Biochemist: The target is acylphosphatase from Marinobacter nauticus, with this sequence: MTINRWHLLVSGKVQGVYYRASTEQKARELGLTGWVRNLPDGRVEIVAEGEPLQLKALHEWCHEGPERAVVDEVAAQELPATQEFTDFRTTH

The starting nanobody is: QVQLQESGGGLVQPGGSLRLSCAASGLSISTATMSWYRQAPGKERELVATTFSGGTPPQYADSVKGRFTISRDNAKNTVSLQMNSLKPEDTAVYYCNLIRFARGPRASYWGQGTQVTVSS

Predicted starting complex, target first:
């Protein structure tokens, strides 16, 4: 019912450690739509839409990430929801 | 055809308890995210509790933490909401929700709702 949108930027040793694939799997478990991608500067960028509790759970998980990840910072910003997504996918 | 049927609603005094149940048919809940929502008269439907198919612990709205417990029984294909220390503010129609990702977009299914009334 209440659909929020969060933009997350994840810094650290987060590329080349299955962070994107793990994020996709986690977001689907949580029932969120959106996408995840690698940025040229070494960060991982996530846009997710869904219920506030589901988004909070994703945000908390992002600080941990997959086993090989070393997360330094997760910057989060709420944005206006667009409801444009029907799935959660890894993108470019 | 996916169907969700809620039961267990009723009239209860403040401080009392109720246990809601949601029976799913036409789809296994073992890989689904199951939630309880509620809608009071004149208010928007709000998320109350969610149980996930994976290792993520259940999540609760702040207003019900410590009083409500969501649980799932994959073998019986049911999800339950134990509601303790009920308050008049908990009065609402409670809806069961099922979300799954299959070989396509996210799909969402809703039950018909069960009335919970907390009154002296």
């Amino acid at each position: 019912m209440t659909i929020n949108r969060w933009h997350l930027l994840v810094s650290g040793k987060v590329q080349g450690v299955y962070y994107r694939a793990s994020t996709e799997q986690k977001a689907r478990e949580l029932g969120l739509t959106g996408w995840v991608r690698n940025l040229p500067d070494g960060r991982v960028e996530i846009v997710a839409e869904g219920e506030p509790l589901q988004l909070k759970a994703l945000h908390e998980w992002c600080h941990e990430g997959p086993e090989r990840a070393v997360v330094d910072e997760v910057a989060a910003q709420e944005l206006p929801a667009t409801q444009e997504f029907t799935d959660f996918r890894t993108t470019h | 055809q996916v169907q969700l049927q809620e039961s267990g609603g009723g009239l209860v005094q403040p401080g009392g308890s109720l246990r809601l149940s949601c029976a799913a048919s036409g789809l296994s809940i073992s890989t689904a995210t199951m939630s309880w929502y509620r809608q009071a008269p004149g208010k928007e439907r709000e998320l109350v509790a969610t149980t996930f198919s994976g290792g993520t612990p259940p999540q609760y709205a702040d207003s019900v933490k410590g009083r409500f417990t969501i649980s799932r029984d994959n073998a019986k294909n049911t999800v339950s909401l134990q509601m303790n220390s009920l308050k008049p503010e908990d009065t609402a129609v409670y809806y069961c929700n099922l979300i799954r990702f299959a070989r396509g977009p996210r799909a969402s299914y809703w039950g018909q709702g069960t009335q919970v009334t907390v009154s002296s």

Structural biologist: None of these binders has been made or assayed, so every structure and binding effect is a prediction.

Biochemist: Numbering each chain sequentially, what does the binder mutation G54N do?

Structural biologist: It ranks far lower than the starting design, which remains the running best. G54, in CDR2, hydrogen-bonds through its backbone to E29 on a target helix, and the mutant has no reliable bound arrangement. The loop may need glycine's small size or backbone freedom to approach so closely.

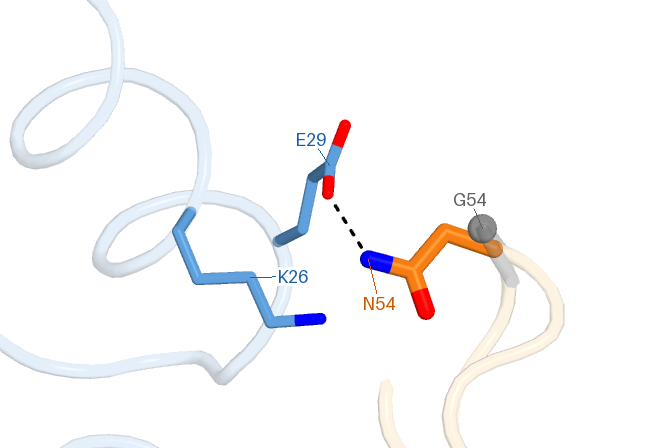
G54N near target K26 and E29, with the old side chain in gray, the new one in orange and target residues in blue. Each close-up shows one of several predicted models, with close polar atoms joined by dashes; the description keeps to bonds found in a majority of the models.

Biochemist: What about A102E, in CDR3?

Structural biologist: Predicted binding is improved, making this the running best. The alanine only grazes target R28, and the glutamate has no lasting partner, so direct contacts don't explain the gain.

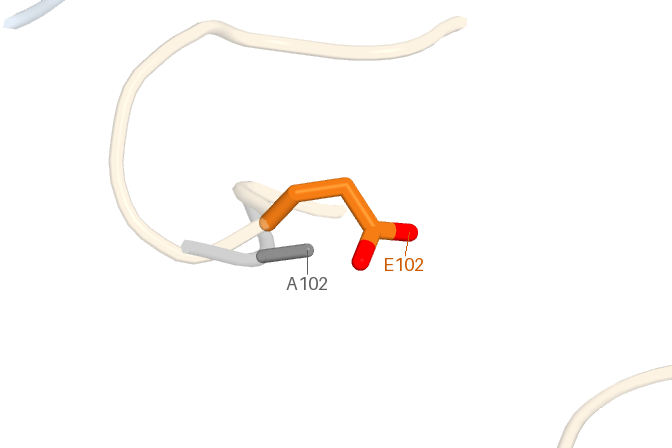
A102E, with no target residue near enough to be drawn.

Biochemist: Keeping E102, suppose T33V in CDR1 comes with I99L in CDR3.

Structural biologist: That mutant ranks far lower. In the running best, T33 hydrogen-bonds to the backbone of target E29, while I99 brushes target G31 and Q54. Valine lacks the hydroxyl for that bond, and leucine moves a branch outward. The mutant cannot be placed with confidence, and this pair doesn't tell us which mutation is responsible.

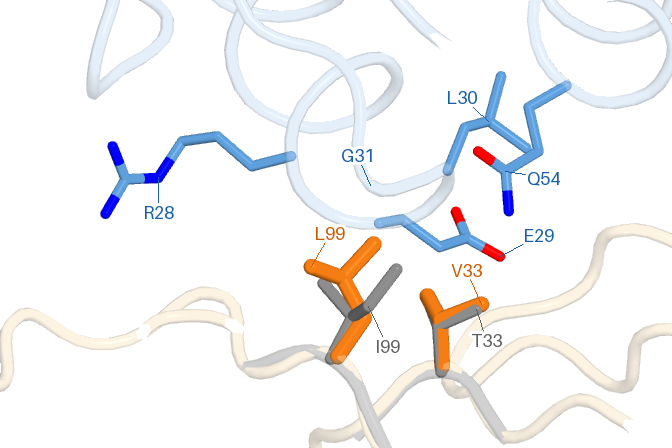
T33V and I99L laid onto the earlier pose, near target E29, L30, G31 and Q54.

Biochemist: And I99L together with E102A?

Structural biologist: Predicted binding is reduced, so neither is kept. L99 still skims target G31 and Q54, and now M1, while A102 lightly touches target T86. Binder F52 trades target E29 for A57, and binder Q59 gains a hydrogen bond to target E60. However, binder R45 and R106 lose their backbone hydrogen bonds to target M1 and T86, respectively. Those losses may outweigh the gains.

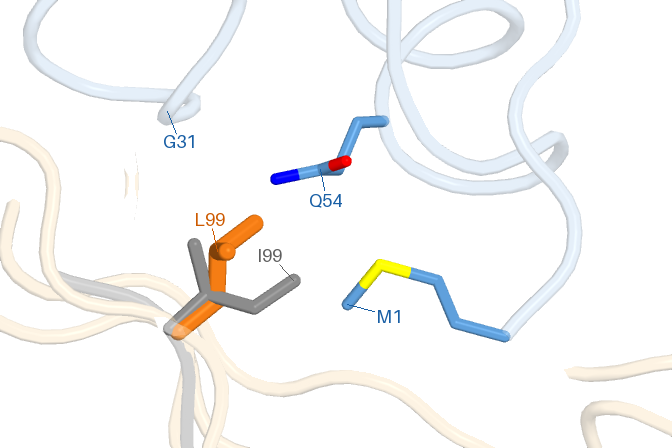
I99L near target M1, G31 and Q54, with the old binder laid onto the new pose.

Biochemist: How do S53L in CDR2 and F101W in CDR3 fare?

Structural biologist: Together they rank much lower than the running best. S53 hardly reaches target E29, whereas F101 rests against target R28, G31 and D87. Both replacements are bulkier, and no convincing complex emerges. Crowding is plausible at either position.

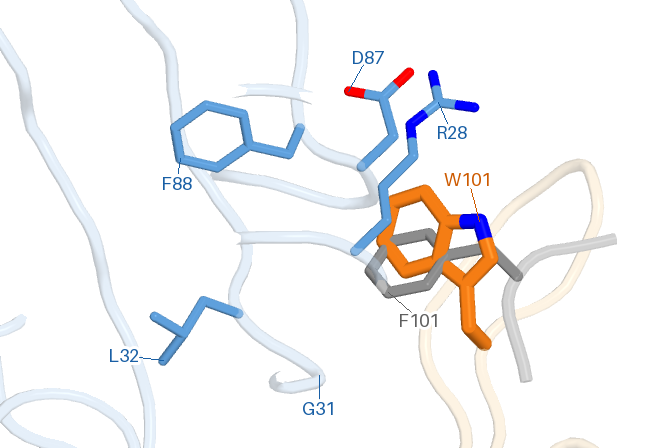
F101W among target R28, G31, L32, D87 and F88.

Biochemist: What happens with F52L and I99S?

Structural biologist: Predicted binding is sharply reduced, and both are dropped. The ring of F52, in CDR2, lies against target E29 and L30. Leucine offers less surface there, while serine puts a small polar group where I99 brushes target G31 and Q54. Lost nonpolar packing could explain why the mutant finds no dependable position.

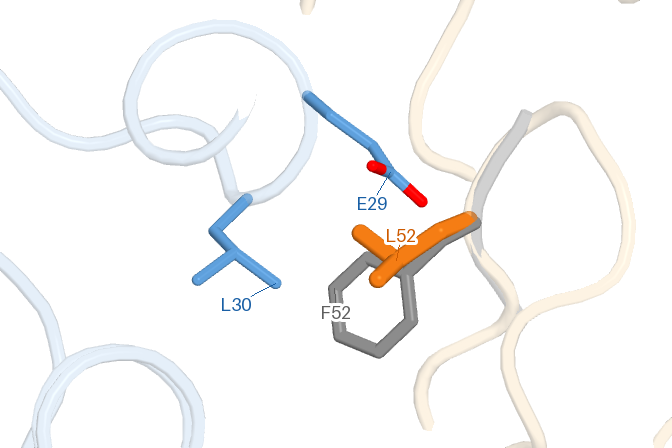
F52L laid onto the earlier pose, beside target E29 and L30.

Biochemist: Take T56Y in CDR2 with G104K in CDR3.

Structural biologist: The pair ranks far lower. T56 hydrogen-bonds to target K26 and E29, bonds to E29 through its backbone too, and packs against target L30. G104 just reaches target R28, D87 and R89. Tyrosine may be too large for threonine's place, and lysine may be repelled by those arginines, but the mutant's placement is too uncertain to say.

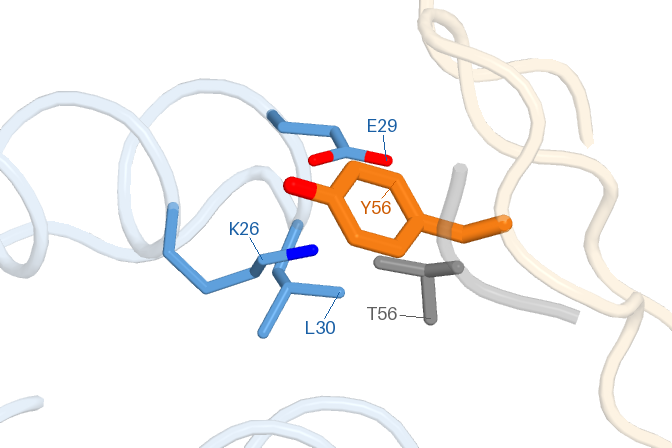
T56Y laid onto the earlier pose, beside target K26, E29 and L30.

Biochemist: What about G54S with I99G?

Structural biologist: Predicted binding is greatly reduced, and the running best stands. Serine adds a side chain where the binder's backbone meets target E29, and glycine removes the one near target G31 and Q54. No trustworthy complex results, perhaps because one or both loops change shape.

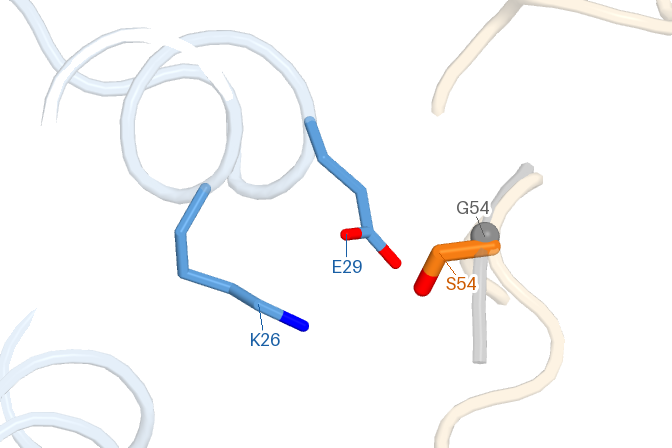
G54S laid onto the earlier pose, near target K26 and E29.

Biochemist: What does I99L do alone?

Structural biologist: It ranks far lower, so isoleucine stays. Leucine makes the same faint contacts with target G31 and Q54. Elsewhere, binder R106 gains packing against target G31, and binder F52 loses it against target E29. That hardly explains so large a drop, or why the drop is smaller alongside E102A. Isoleucine's branching near the backbone might help shape CDR3.

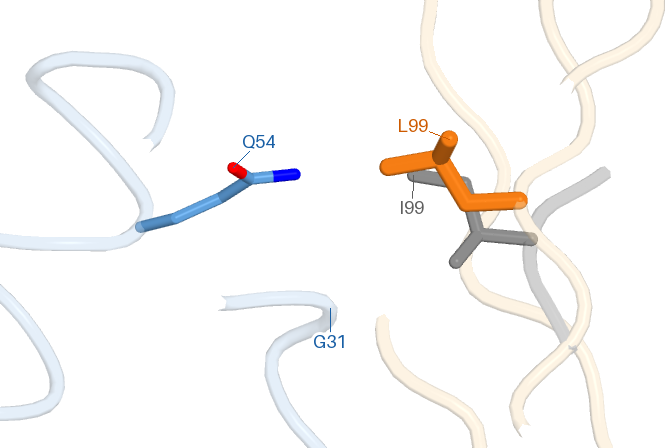
I99L beside target G31 and Q54.

Biochemist: And S108H, further along CDR3?

Structural biologist: Predicted binding is strongly reduced. S108 has no persistent contact with the target, yet with histidine the binder cannot be positioned reliably. There is no lost bond to blame, though the ring may be hard to accommodate in this design. The running best still carries only A102E.

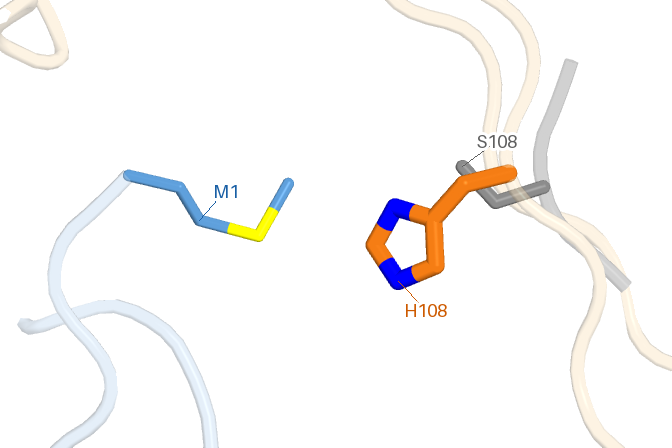
S108H near target M1.

Biochemist: How about T31D and T33V, both in CDR1?

Structural biologist: This mutant ranks higher and becomes the running best. Position 31 has no steady target partner before or after. Position 33 gives up its hydrogen bond to the backbone of target E29 and instead packs against target L30 and Q54, a natural role for valine. Binder T50, F52 and Q59 gain packing against target L53, A57 and K56, respectively, while binder L47 leaves target E51 and F52 leaves target E29.

The binder seems to settle more fully onto the helix bearing L53, although neither mutation can take the credit alone. Valine is evidently acceptable here, so I99L may account for the drop when those two are paired.

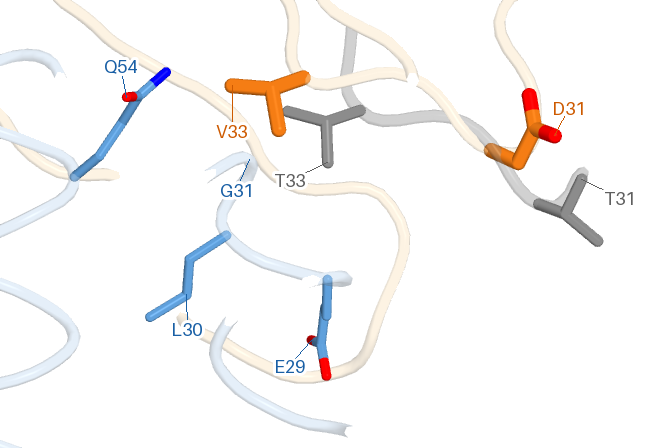
T33V and T31D, with target E29, L30, G31 and Q54.

Biochemist: With D31, V33 and E102 in place, what does S108H do?

Structural biologist: Now predicted binding is improved, and H108 joins the running best. Serine only grazes target M1 in this design, whereas histidine packs against it and hydrogen-bonds to target E51. A ring with polar nitrogens suits both jobs. Binder R106 loses its backbone bond to target T86, apparently an affordable cost. The CDR1 mutations may seat the binder so that histidine can reach these partners, which would explain the same mutation having opposite outcomes.

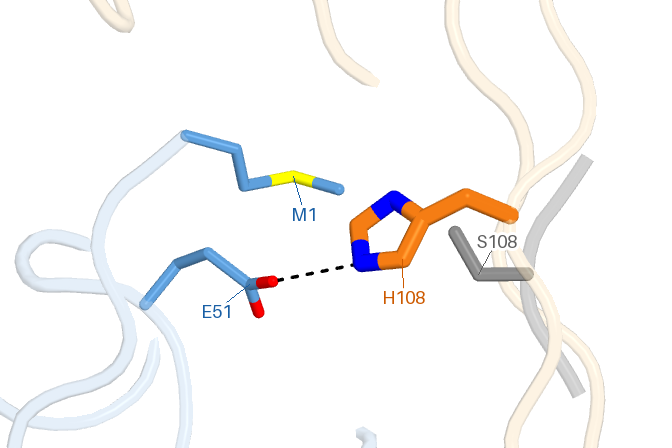
S108H beside target M1 and E51.

Biochemist: What does E102A do on that background?

Structural biologist: It ranks lower, so glutamate is retained. Neither residue holds a steady target contact. Binder Y37 gains a hydrogen bond to target E51 and binder F101 gains packing against target L32, but H108 loses its bond to E51 and V33 its packing against target Q54. E102 may act indirectly, through loop shape or overall charge.

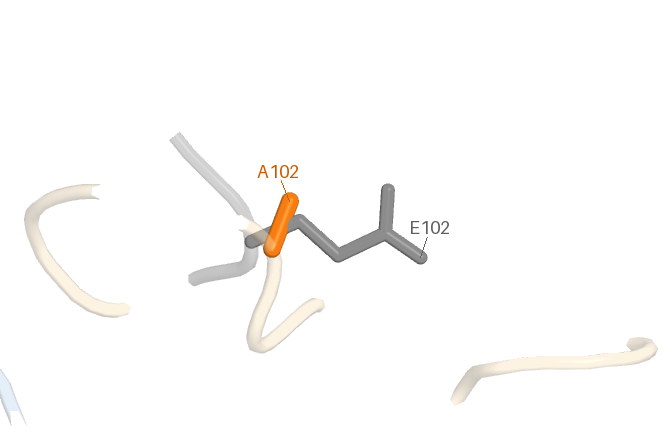
E102A, with no target residue near enough to be drawn.

Biochemist: Back in CDR2, what about T56R?

Structural biologist: Predicted binding is greatly reduced, and threonine stays. Its compact side chain offers a hydroxyl to target K26 and E29 and a nonpolar surface to L30. Arginine could in principle pair with E29, but no credible complex appears. Its length, or its positive charge near K26, probably interferes.

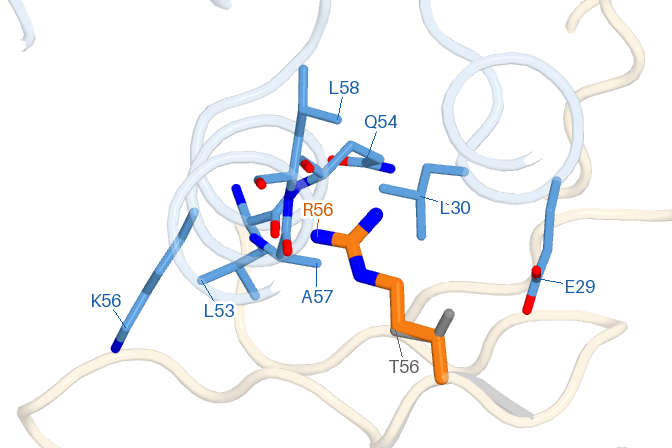
T56R laid onto the earlier pose, with target residues including E29, L30, L53 and A57.

Biochemist: And V33N?

Structural biologist: That ranks much lower than the running best. Asparagine replaces valine's packing against target L30 and Q54 with a hydrogen bond to the L30 backbone. Target E51 gains a hydrogen bond from binder Y37, but loses both its salt bridge with binder R106 and its bond with H108. Nonpolar packing at position 33 seems to support the CDR3 contacts as well.

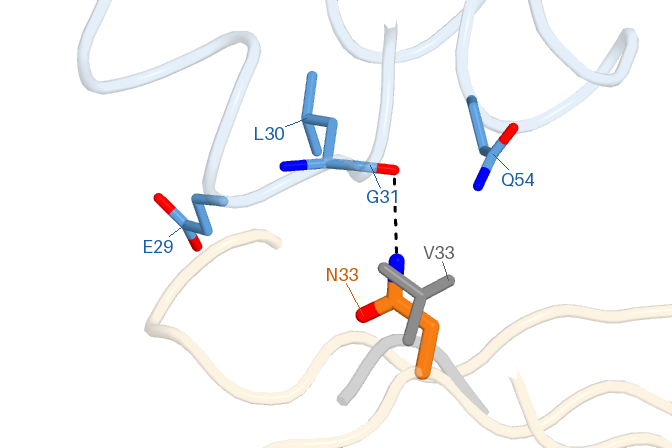
V33N near target E29, L30, G31 and Q54.

Biochemist: What comes of R106S, in CDR3?

Structural biologist: Predicted binding is severely reduced, so arginine remains. R106 hydrogen-bonds to the backbone of target G31 and forms the salt bridge with E51. Serine has neither the reach nor the charge to do both, which probably explains why the mutant has no well-defined bound position.

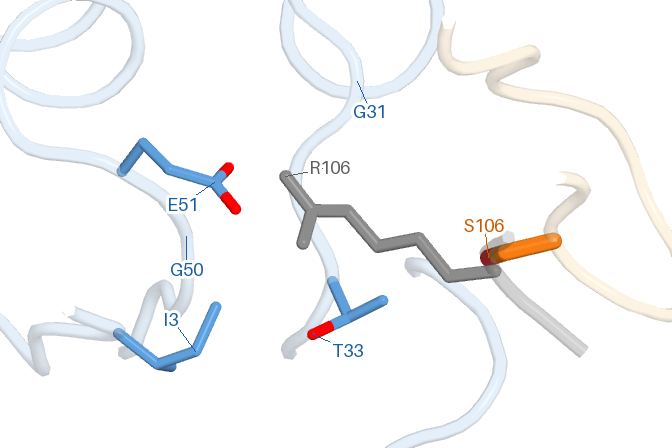
R106S laid onto the earlier pose, near target I3, G31, T33, G50 and E51.

Biochemist: Suppose S53G accompanies T56R.

Structural biologist: The combination ranks far lower. S53 gives up only a glancing contact with target E29, but threonine's fit against target K26, E29 and L30 is again at stake, and the binder's placement is unreliable. T56R causes a large drop by itself, and any flexibility from glycine fails to rescue it.

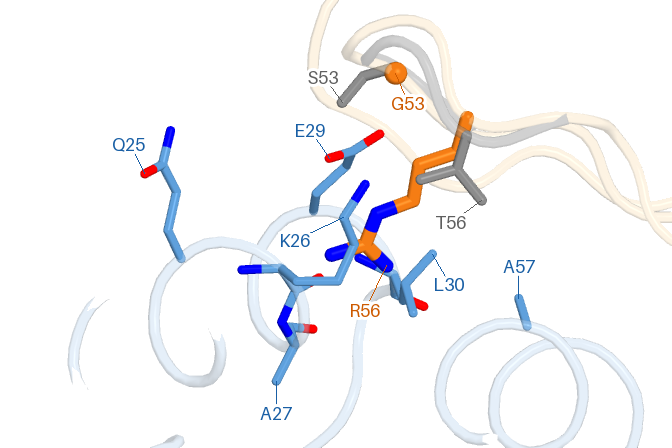
T56R and S53G laid onto the earlier pose, with target residues including K26, E29 and L30.

Biochemist: How does G54S fare with F101N?

Structural biologist: Predicted binding is much reduced. S54 hydrogen-bonds to target E29 in place of glycine's backbone bond, and N101 exchanges phenylalanine's packing against target G31 for a bond to the backbone of target R28. Binder Y37 also gains a bond to target E51. However, binder G55 and T56 lose their backbone bonds to E29, V33 leaves target Q54, and binder R103 comes near the similarly charged R28. The new bonds seem a poor trade, though the two mutations' shares can't be separated.

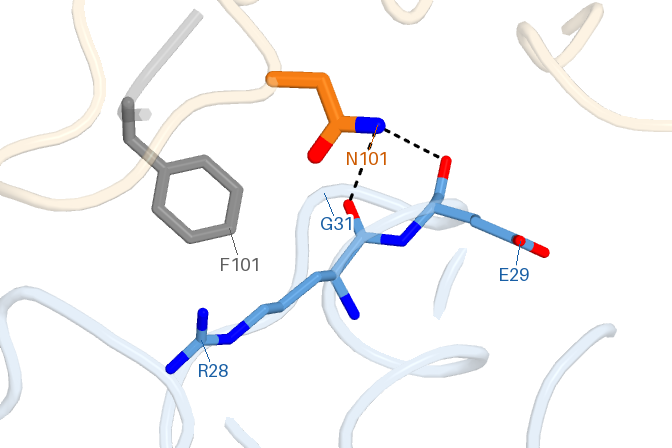
F101N near target R28, E29 and G31, with the old binder laid onto the new pose.

Biochemist: Which design is best overall?

Structural biologist: The one carrying T31D, T33V, A102E and S108H. It ranks far higher than the start, and its interface is predicted with confidence. Its sequence is: QVQLQESGGGLVQPGGSLRLSCAASGLSISDAVMSWYRQAPGKERELVATTFSGGTPPQYADSVKGRFTISRDNAKNTVSLQMNSLKPEDTAVYYCNLIRFERGPRAHYWGQGTQVTVSS

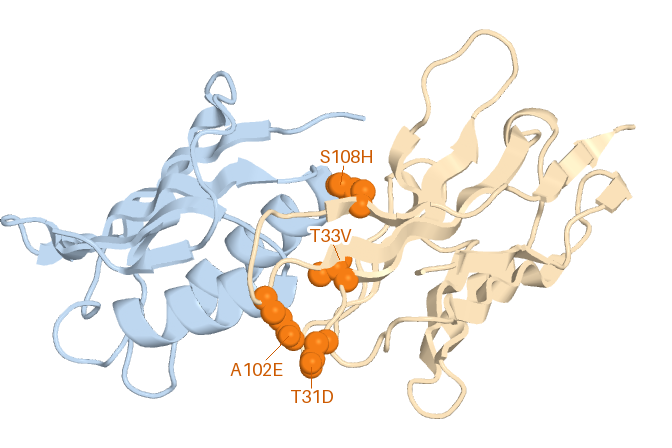
The whole final complex, with the target in pale blue, the binder in pale orange and side chains that differ from the start as orange spheres.

Biochemist: So what does this target want from a binder?

Structural biologist: The predictions favor a CDR2 that holds target E29 through the backbone of G54, G55 and T56, with glycine at 54 and a compact hydroxyl side chain at 56. Beside it, they favor a small nonpolar V33 and an aromatic F52 against target L30 and Q54. Binder L47, T50 and Q59 cover target L53, and binder D62 pairs with target K56, though no mutant probes those four.

In CDR3, they favor a long, positive R106 for target E51, joined by H108 once D31 and V33 are present. H108 also packs against target M1, as do framework Y37 and W110. F101 rests on target G31, and I99 and E102 are preferred despite having little direct contact.

They argue against side chains at 54, bulky residues at 56, asparagine at 33, leucine at 99 and a short, neutral residue at 106. A new hydrogen bond is not expected to help if it displaces the packing and backbone bonds around it.